Student: On one helix of the target, SAV-6107-like HEPN domain-containing protein from Actinomycetes, an aspartate is met by three side chains from a single loop of the binder, a nanobody. I want to learn what suits that site. These are the two starting sequences.

Target: MIDPLVNDFRFDAVLAACKAARRDVLIGAHLALGLARHILVVGMVLRDQAKSTTHHRHGGTRYDAWAARLAAAPAPYDPAAIIAAIRYYTVALQDLLTEHGVQAHLDNGPLLTLLDAVDQHTLDATGHGIQGIK
Starting nanobody: QVQLVEYGGGSVQAGGYLRLSCVASGSVYKIASMGWYRQAPGKERELVASITITGRTNYADSVKGRFTISRDNAKNTVYLQMNSLKPEDTAVYYCAATELTASGPQYWGQGTQVTVSS

Structure prediction before any mutation:
């Protein structure tokens, strides 16, 4: 039952992008870091499904390597870095699902359109991030 | 506004090896994956190997087990280790990069020649 978890990820990714666009770094960073937690939850569900039982196996699985891959994400403590982290985590979720053969609904189109629009309007190096916000 | 520059092409004999590198510059934060394509004379450009920024790889069947793609995120550089080279591997090798939104590569290098002699 992965589709609700993927939708939760996408919803928070959109909110994080909106916060970055408004230069709300505190909440934007909070939401962007939360995307890693969403991915780990998906990983835990996939691991539990693969075992076919409720018995938990601690450590030493291929799913543990996913935590390490998330560590390479950009640290999301400015608006541009928040957007970069959202892109990184979106790819990470897609890769996790693909590597496990999961046919979850992977239409990232609306999120990606938003990310491109935010990049275009609010991540000006001069700090004039008000161009798209009046 | 991503620029890609390839290094490491050349000529080797069959059974030999080469290592290609590709350095990305410019708006590198946009890149979701990088990879290598090749084009032999008279043929269409084909995927050789790709790697996402989180490390998922994909290889053409013709190179599996012989070629290895890797990425150094800190240097925005992708490497292609090419072992057990065959004359059929002779081509111009292009570095390519793909944004998250794209169905295929949006940025290309100028290409580097790889020639494998019998």

Tutor: That aspartate is the target's Asp95. The binder's CDR2 surrounds it: Thr52 and Thr54 hydrogen-bond to it, and Arg56 forms a salt bridge with it. Beside it, the binder's Ile53 rests on the target's Tyr88 and Val91, and Thr54 also bonds to the target's Arg69. From CDR3, the binder's Leu100 and Thr101 meet the target's Leu112. Both the structures and the binding effects we discuss are computed; nothing here has been measured. The starting design is the first current lead.

Student: Does A32E, in CDR1, weaken or strengthen the binder's predicted grip on the target?

Tutor: It weakens it, by a plain margin in the prediction. In the current lead, the binder's Ala32 only grazes the target's Val91. The model doesn't settle on a placement for Glu32, so the contacts don't explain the loss. The starting design stays the lead.

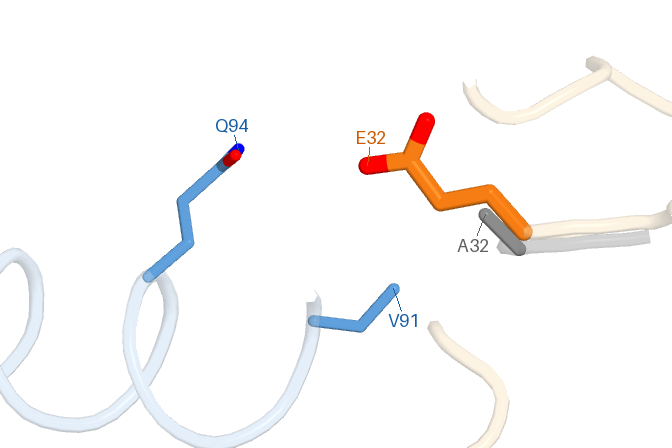
Close-up of A32E, with the old side chain in gray, the new one in orange and the target's Val91 and Gln94 in blue. In every panel, a dashed line is a polar contact in that particular model; the discussion ignores those that don't recur across predictions.

Student: What happens to predicted affinity when R56P is introduced into CDR2?

Tutor: Affinity falls plainly, according to the model. The binder's Arg56 lies along the target's Asp95, Thr98 and Glu99, and its positive charge pairs with Asp95. Proline's position isn't reliably modelled, but its side chain has neither a charge nor a hydrogen-bonding group, which probably accounts for the drop. The lead is unchanged.

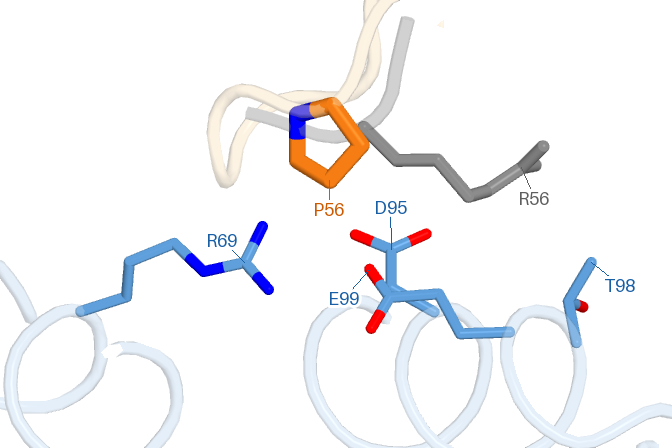
Close-up of R56P beside the target's Arg69, Asp95, Thr98 and Glu99.

Student: Is R56H, at the same position, worth pursuing for binding?

Tutor: Not for binding; the predicted strength is about the same. His56 gives up the salt bridge with the target's Asp95 and the contact with Thr98. It still touches Asp95 and Glu99, and it gains a hydrogen bond to Glu99. That new polar contact may offset what is lost. With no gain to carry forward, the starting design remains the lead.

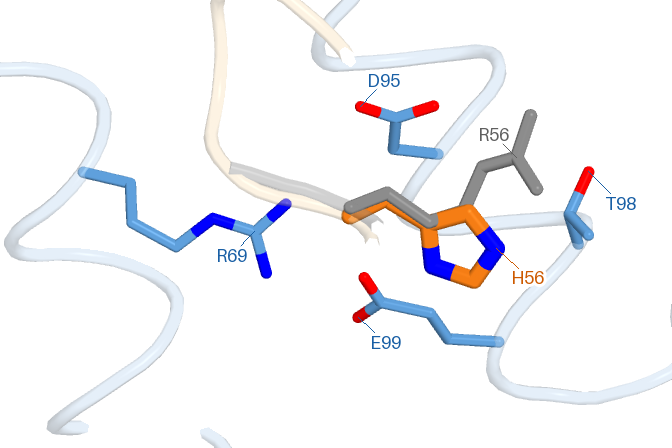
Close-up of R56H beside the target's Arg69, Asp95, Thr98 and Glu99.

Student: Compare A32I with the current lead: which is predicted to bind more tightly?

Tutor: The current lead, and by a large predicted margin. The binder's Ala32 has only that slight touch on the target's Val91 to lose. Isoleucine is bulkier and greasy, yet its placement is too uncertain to show what goes wrong. The contacts leave this one unexplained, and the lead stays put.

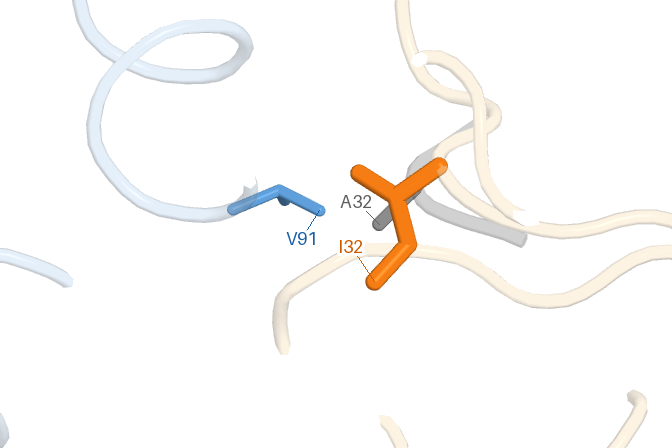
Close-up of A32I beside the target's Val91.

Student: Next is a pair in CDR2, I53L + T54I. Does it weaken or strengthen the predicted grip?

Tutor: It weakens it greatly in the model. Before the change, the binder's Ile53 rests on the target's Tyr88 and Val91. Its neighbor Thr54 hydrogen-bonds to the target's Arg69 and Asp95 through its side chain, and to Arg69 through its backbone as well. Neither new side chain has a trustworthy position. Isoleucine at 54 can't make the side-chain hydrogen bonds, a likely part of the trouble, but the pair doesn't show how much each substitution costs. The lead is still the starting design.

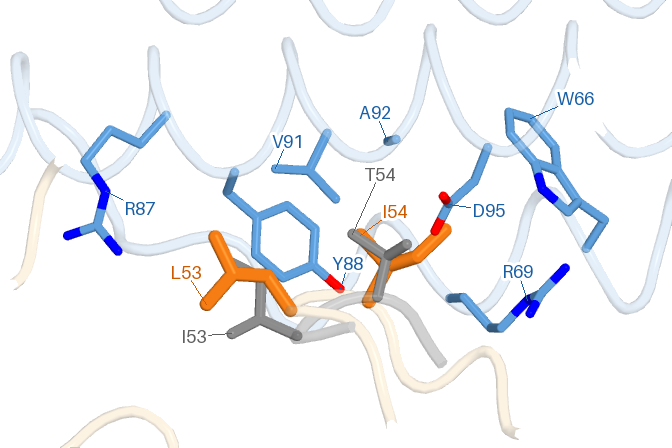
Close-up of I53L + T54I beside the target's Trp66, Arg69, Arg87, Tyr88, Val91, Ala92 and Asp95.

Student: What happens to predicted affinity with A32E + I53V?

Tutor: Affinity falls, a plain loss in the prediction. This candidate joins the earlier CDR1 glutamate to a trimmed side chain at 53, where the binder's isoleucine sits against the target's Tyr88 and Val91. The model is unsure where either new side chain goes, so the contacts can't divide the blame. A32E alone is also predicted to be worse, which makes it a suspect. The lead doesn't change.

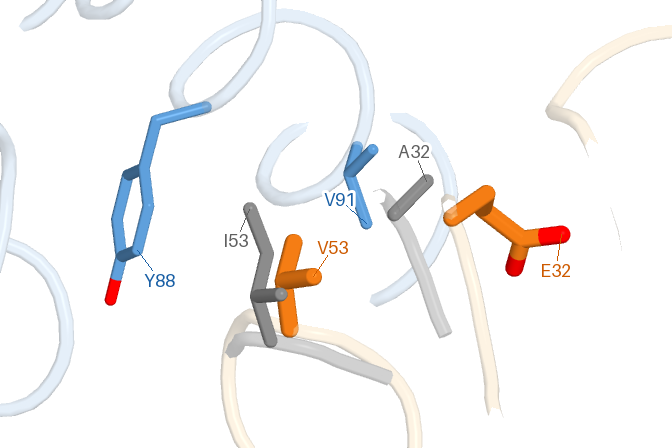
Close-up of A32E + I53V beside the target's Tyr88 and Val91.

Student: And I53V by itself: is it worth pursuing for binding?

Tutor: Yes, it is predicted to bind better. Val53 keeps the same two neighbors on the target, Tyr88 and Val91. Valine is one carbon smaller than isoleucine and just as greasy, so the likely reading is that a slightly smaller side chain suits this spot. I53V is carried forward, and the current lead now has Val53.

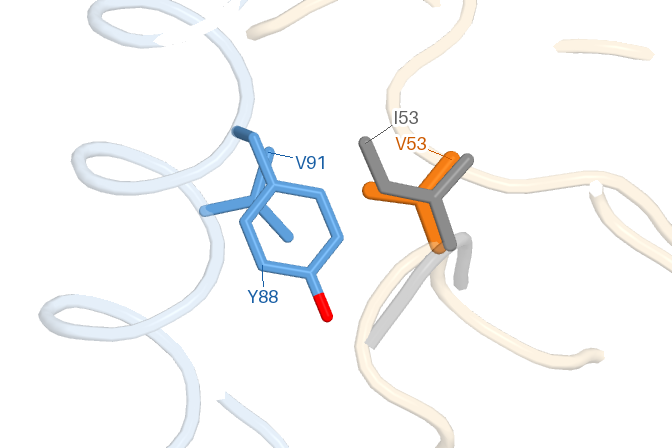
Close-up of I53V beside the target's Tyr88 and Val91.

Student: Compare L100Y, in CDR3, with this new lead: which is predicted to bind more tightly?

Tutor: The lead, by a large predicted margin. Its Leu100 nestles against the target's Thr90, Val91 and Leu112. Tyr100 still reaches Val91 and Leu112, and trades Thr90 for Arg87. Contacts that similar don't account for so big a drop. The bulk of the tyrosine ring may be the problem, though that is only an inference. Leu100 stays.

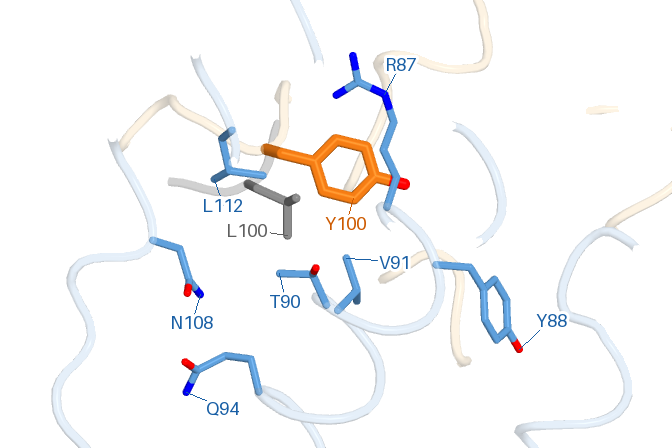
Close-up of L100Y beside the target's Arg87, Tyr88, Thr90, Val91, Gln94, Asn108 and Leu112.

Student: Does A32M + T54M weaken or strengthen the predicted grip?

Tutor: It weakens it greatly, by the model's reckoning. Met32 gains surface, touching the target's Arg87 and Val91. Met54 spreads across the target's Trp66, Arg69, Leu70, Tyr88 and Ala92, and keeps the backbone hydrogen bond to Arg69. What disappears is Thr54's side-chain hydrogen bonding to Arg69 and Asp95. Methionine's greasy side chain is a poor substitute for a hydroxyl there, which may outweigh the added contact. The two substitutions aren't separated, and the lead holds.

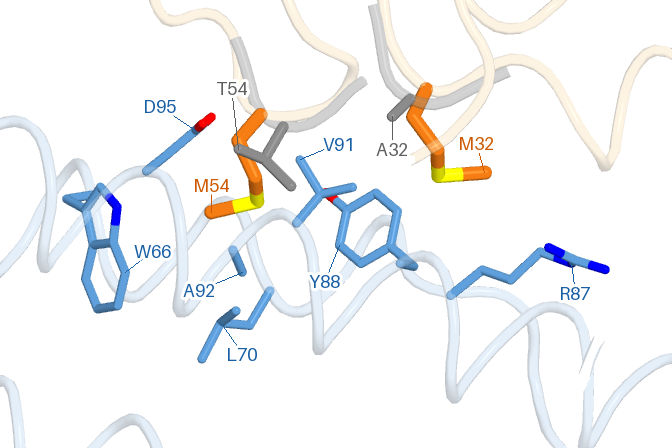
Close-up of A32M + T54M beside the target's Trp66, Leu70, Arg87, Tyr88, Val91, Ala92 and Asp95.

Student: What happens to predicted affinity with T54D + G55K?

Tutor: Affinity falls a long way in the prediction. The binder's Thr54 has the hydrogen bonds already described, while Gly55 merely brushes the target's Arg69. Neither replacement is placed with confidence. Like charges are a possible reason: Asp54 would arrive near the target's Asp95, and Lys55 near Arg69. Which substitution matters more is unknown, and the lead is kept.

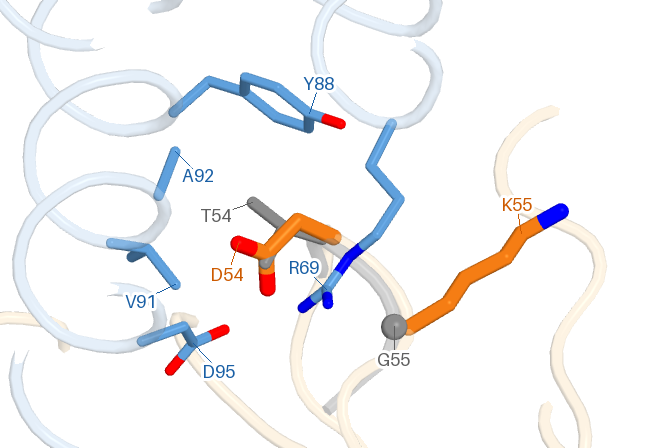
Close-up of T54D + G55K, with the variant laid onto the earlier design's pose, beside the target's Arg69, Tyr88, Val91, Ala92 and Asp95.

Student: Is T52Q + T54S worth pursuing for binding?

Tutor: No, it is predicted to bind far worse. In the lead, the binder's Thr52 hydrogen-bonds to the target's Asp95 and lies against it, while Thr54 bonds to Arg69 and Asp95 and touches Tyr88, Val91 and Ala92. Glutamine and serine can both hydrogen-bond, so polarity alone doesn't seem to be enough. Size may matter, since one side chain grows and the other shrinks, but the model can't place either securely. Both threonines stay in the lead.

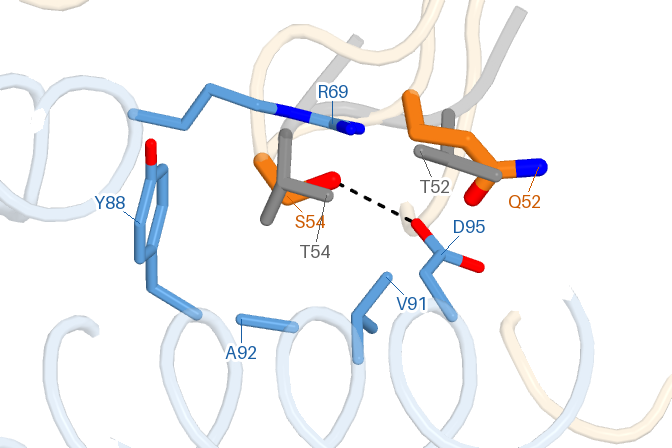
Close-up of T52Q + T54S beside the target's Arg69, Tyr88, Val91, Ala92 and Asp95.

Student: Compare the CDR1 pair K30W + A32I with the current lead: which is predicted to bind more tightly?

Tutor: The current lead, again by a wide predicted margin. Its Lys30 lightly touches the target's Arg87 and Asp116, and Ala32 does the same to Val91. The new side chains have no dependable positions. Because A32I alone is already predicted to be far worse, Ile32 could account for much of this, leaving the effect of Trp30 unclear. Nothing is carried forward.

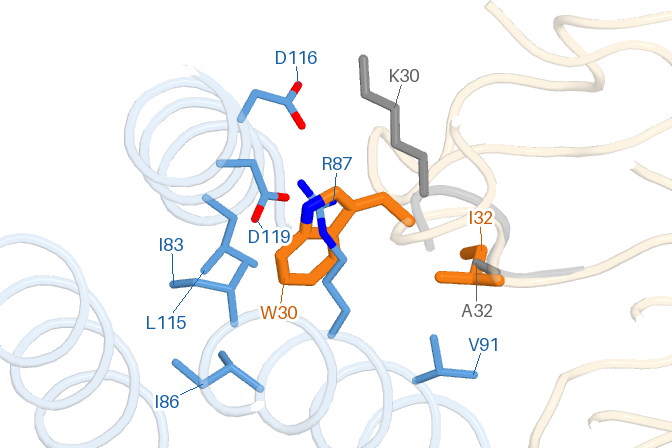
Close-up of K30W + A32I, with the variant laid onto the earlier design's pose, beside the target's Ile83, Ile86, Arg87, Val91, Leu115, Asp116 and Asp119.

Student: Does P105E, in CDR3, weaken or strengthen the predicted grip?

Tutor: It strengthens it, a plain gain in the prediction. Neither Pro105 nor Glu105 has a lasting contact with the target, so any benefit must be indirect. Elsewhere in the binder, Leu100 gains a backbone hydrogen bond to the target's Arg87, and Glu99 no longer sits near Asp116, a negative charge like its own. Lys30 now lies against Arg87, even though both are positive. These shifts may contribute, but they don't show how residue 105 causes them. The new lead carries Val53 and Glu105.

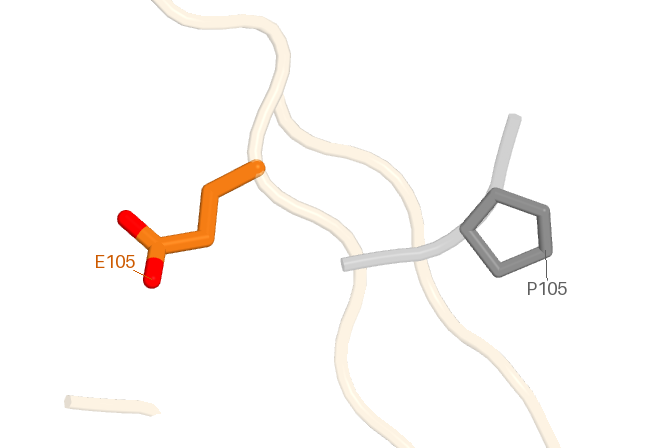
Close-up of P105E, with the old binder laid onto the new pose and no target residue close enough to be drawn.

Student: What happens to predicted affinity with A102F, also in CDR3?

Tutor: Affinity falls steeply in the model. The lead's Ala102 sits on the target's Leu112 and makes a backbone hydrogen bond to Asp116. Phe102 has only a faint touch on Leu106, and the whole binder shifts. Lys30 loses its contact with the target's Arg87, and Thr52 its hydrogen bond to Asp95. A large aromatic ring probably doesn't fit where alanine does. The lead keeps Ala102.

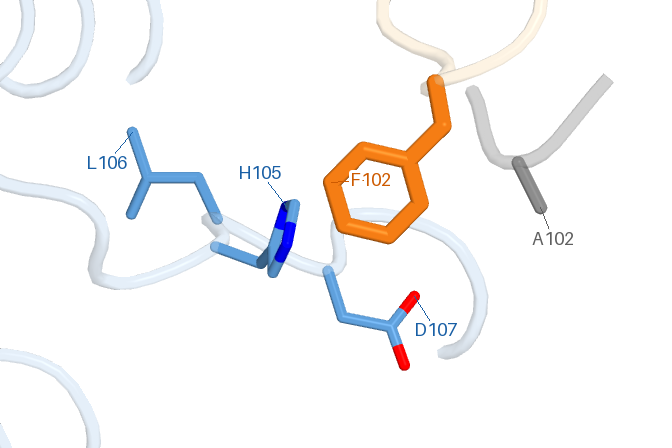
Close-up of A102F, with the old binder laid onto the new pose, beside the target's His105, Leu106 and Asp107.

Student: Is T54H + T101H worth pursuing for binding?

Tutor: No, the prediction is far worse binding. One histidine replaces the binder's Thr54, with its bonds to the target's Arg69 and Asp95. The other replaces Thr101, which lies against the target's Asp116. Histidine is polar too, but considerably larger than threonine, so crowding is a plausible cause. With neither ring reliably placed, that stays tentative, and the costs can't be split. The lead stands.

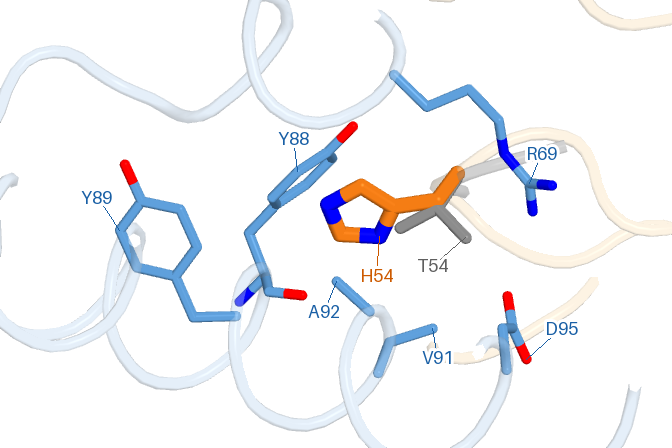
Close-up of T54H, from the candidate T54H + T101H, with the variant laid onto the earlier design's pose, beside the target's Arg69, Tyr88, Tyr89, Val91, Ala92 and Asp95.

Student: Compare A32E + E99L with the current lead: which is predicted to bind more tightly?

Tutor: The A32E + E99L candidate, by a plain predicted margin. This time Glu32 has a clear position, resting on the target's Val91 and hydrogen-bonding to Gln94, where alanine has only a light touch. Position 99 has no stable contact before or after. The new hydrogen bond may help, but the pair doesn't reveal each substitution's share. A32E is predicted to hurt in the starting design, so its effect seems to depend on the rest of the binder. The lead now carries Glu32, Val53, Leu99 and Glu105.

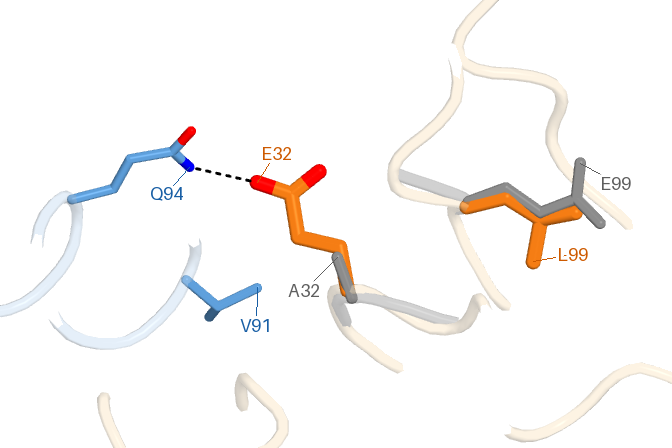
Close-up of A32E + E99L beside the target's Val91 and Gln94.

Student: Does Y29F + T101N weaken or strengthen the predicted grip?

Tutor: It weakens it greatly, as modelled. The lead's Tyr29 sits against the target's Asp119, and Thr101 against Asp116. Phe29 and Asn101 make only glancing contacts around Arg87, Leu112 and those two aspartates. The binder's Lys30 also comes away from Arg87, and Ala102 from Leu112. Phenylalanine lacks tyrosine's hydroxyl, which may matter beside an aspartate, but the pair leaves the main cause open. The lead is retained.

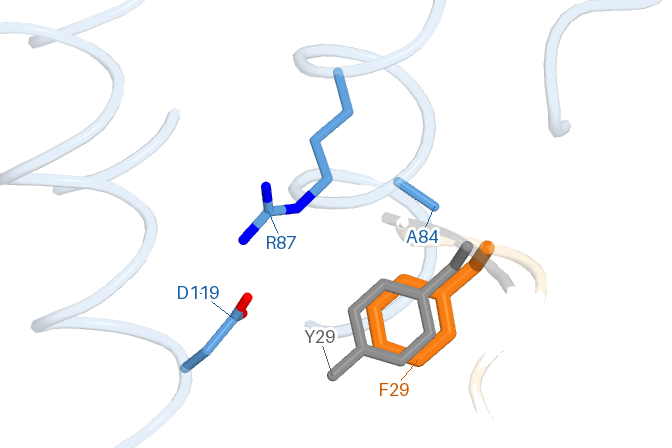
Close-up of Y29F, from the candidate Y29F + T101N, beside the target's Ala84, Arg87 and Asp119.

Student: What happens to predicted affinity with E32I + T101Y?

Tutor: Affinity drops sharply in the prediction. The lead's Glu32 has its hydrogen bond to the target's Gln94, and Thr101 its contact with Asp116. Isoleucine can't make that hydrogen bond, a likely part of the loss. Tyrosine is much bulkier than threonine, but neither new side chain is placed with confidence, and their effects can't be separated. The lead remains as it was.

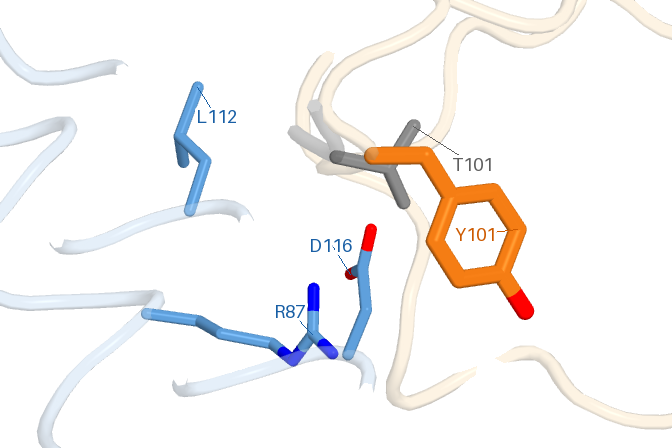
Close-up of T101Y, from the candidate E32I + T101Y, beside the target's Arg87, Leu112 and Asp116.

Student: Which design is the overall best, then?

Tutor: The one with A32E, I53V, E99L and P105E, predicted to bind far better than the starting design.

Best nanobody: QVQLVEYGGGSVQAGGYLRLSCVASGSVYKIESMGWYRQAPGKERELVASITVTGRTNYADSVKGRFTISRDNAKNTVYLQMNSLKPEDTAVYYCAATLLTASGEQYWGQGTQVTVSS

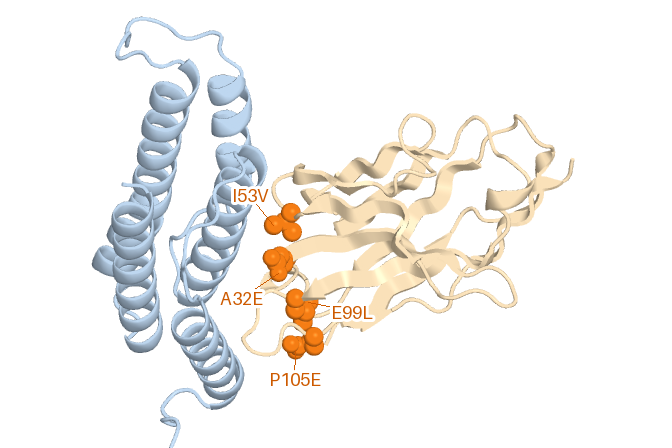
The whole final complex, with the target in pale blue, the binder in pale orange and the side chains that differ from the start as orange spheres.

Student: So what does this target want from a binder?

Tutor: The predictions favor a CDR2 built around the target's Asp95. Keep threonine at 52 and 54: every replacement tried there does far worse, though always alongside another substitution. At 56, choose a side chain that can bond to the acidic pair Asp95 and Glu99. Arginine and histidine look equivalent, while proline loses out. At 53, a small greasy valine suits the target's Tyr88 and Val91.

In CDR3, the predictions favor leucine at 100 and alanine at 102, and bulky aromatics are best avoided at both. Threonine at 101 also looks worth keeping, although it has only been changed in pairs.

In CDR1, tyrosine at 29 and lysine at 30 are the safer choices, again judged only from pairs. Position 32 depends on context: glutamate is favored in the final design but not in the starting one, and isoleucine does badly wherever it appears. Finally, positions away from the contact can still count. P105E helps without touching the target, and E99L belongs to a pair that helps, though its own share is unknown.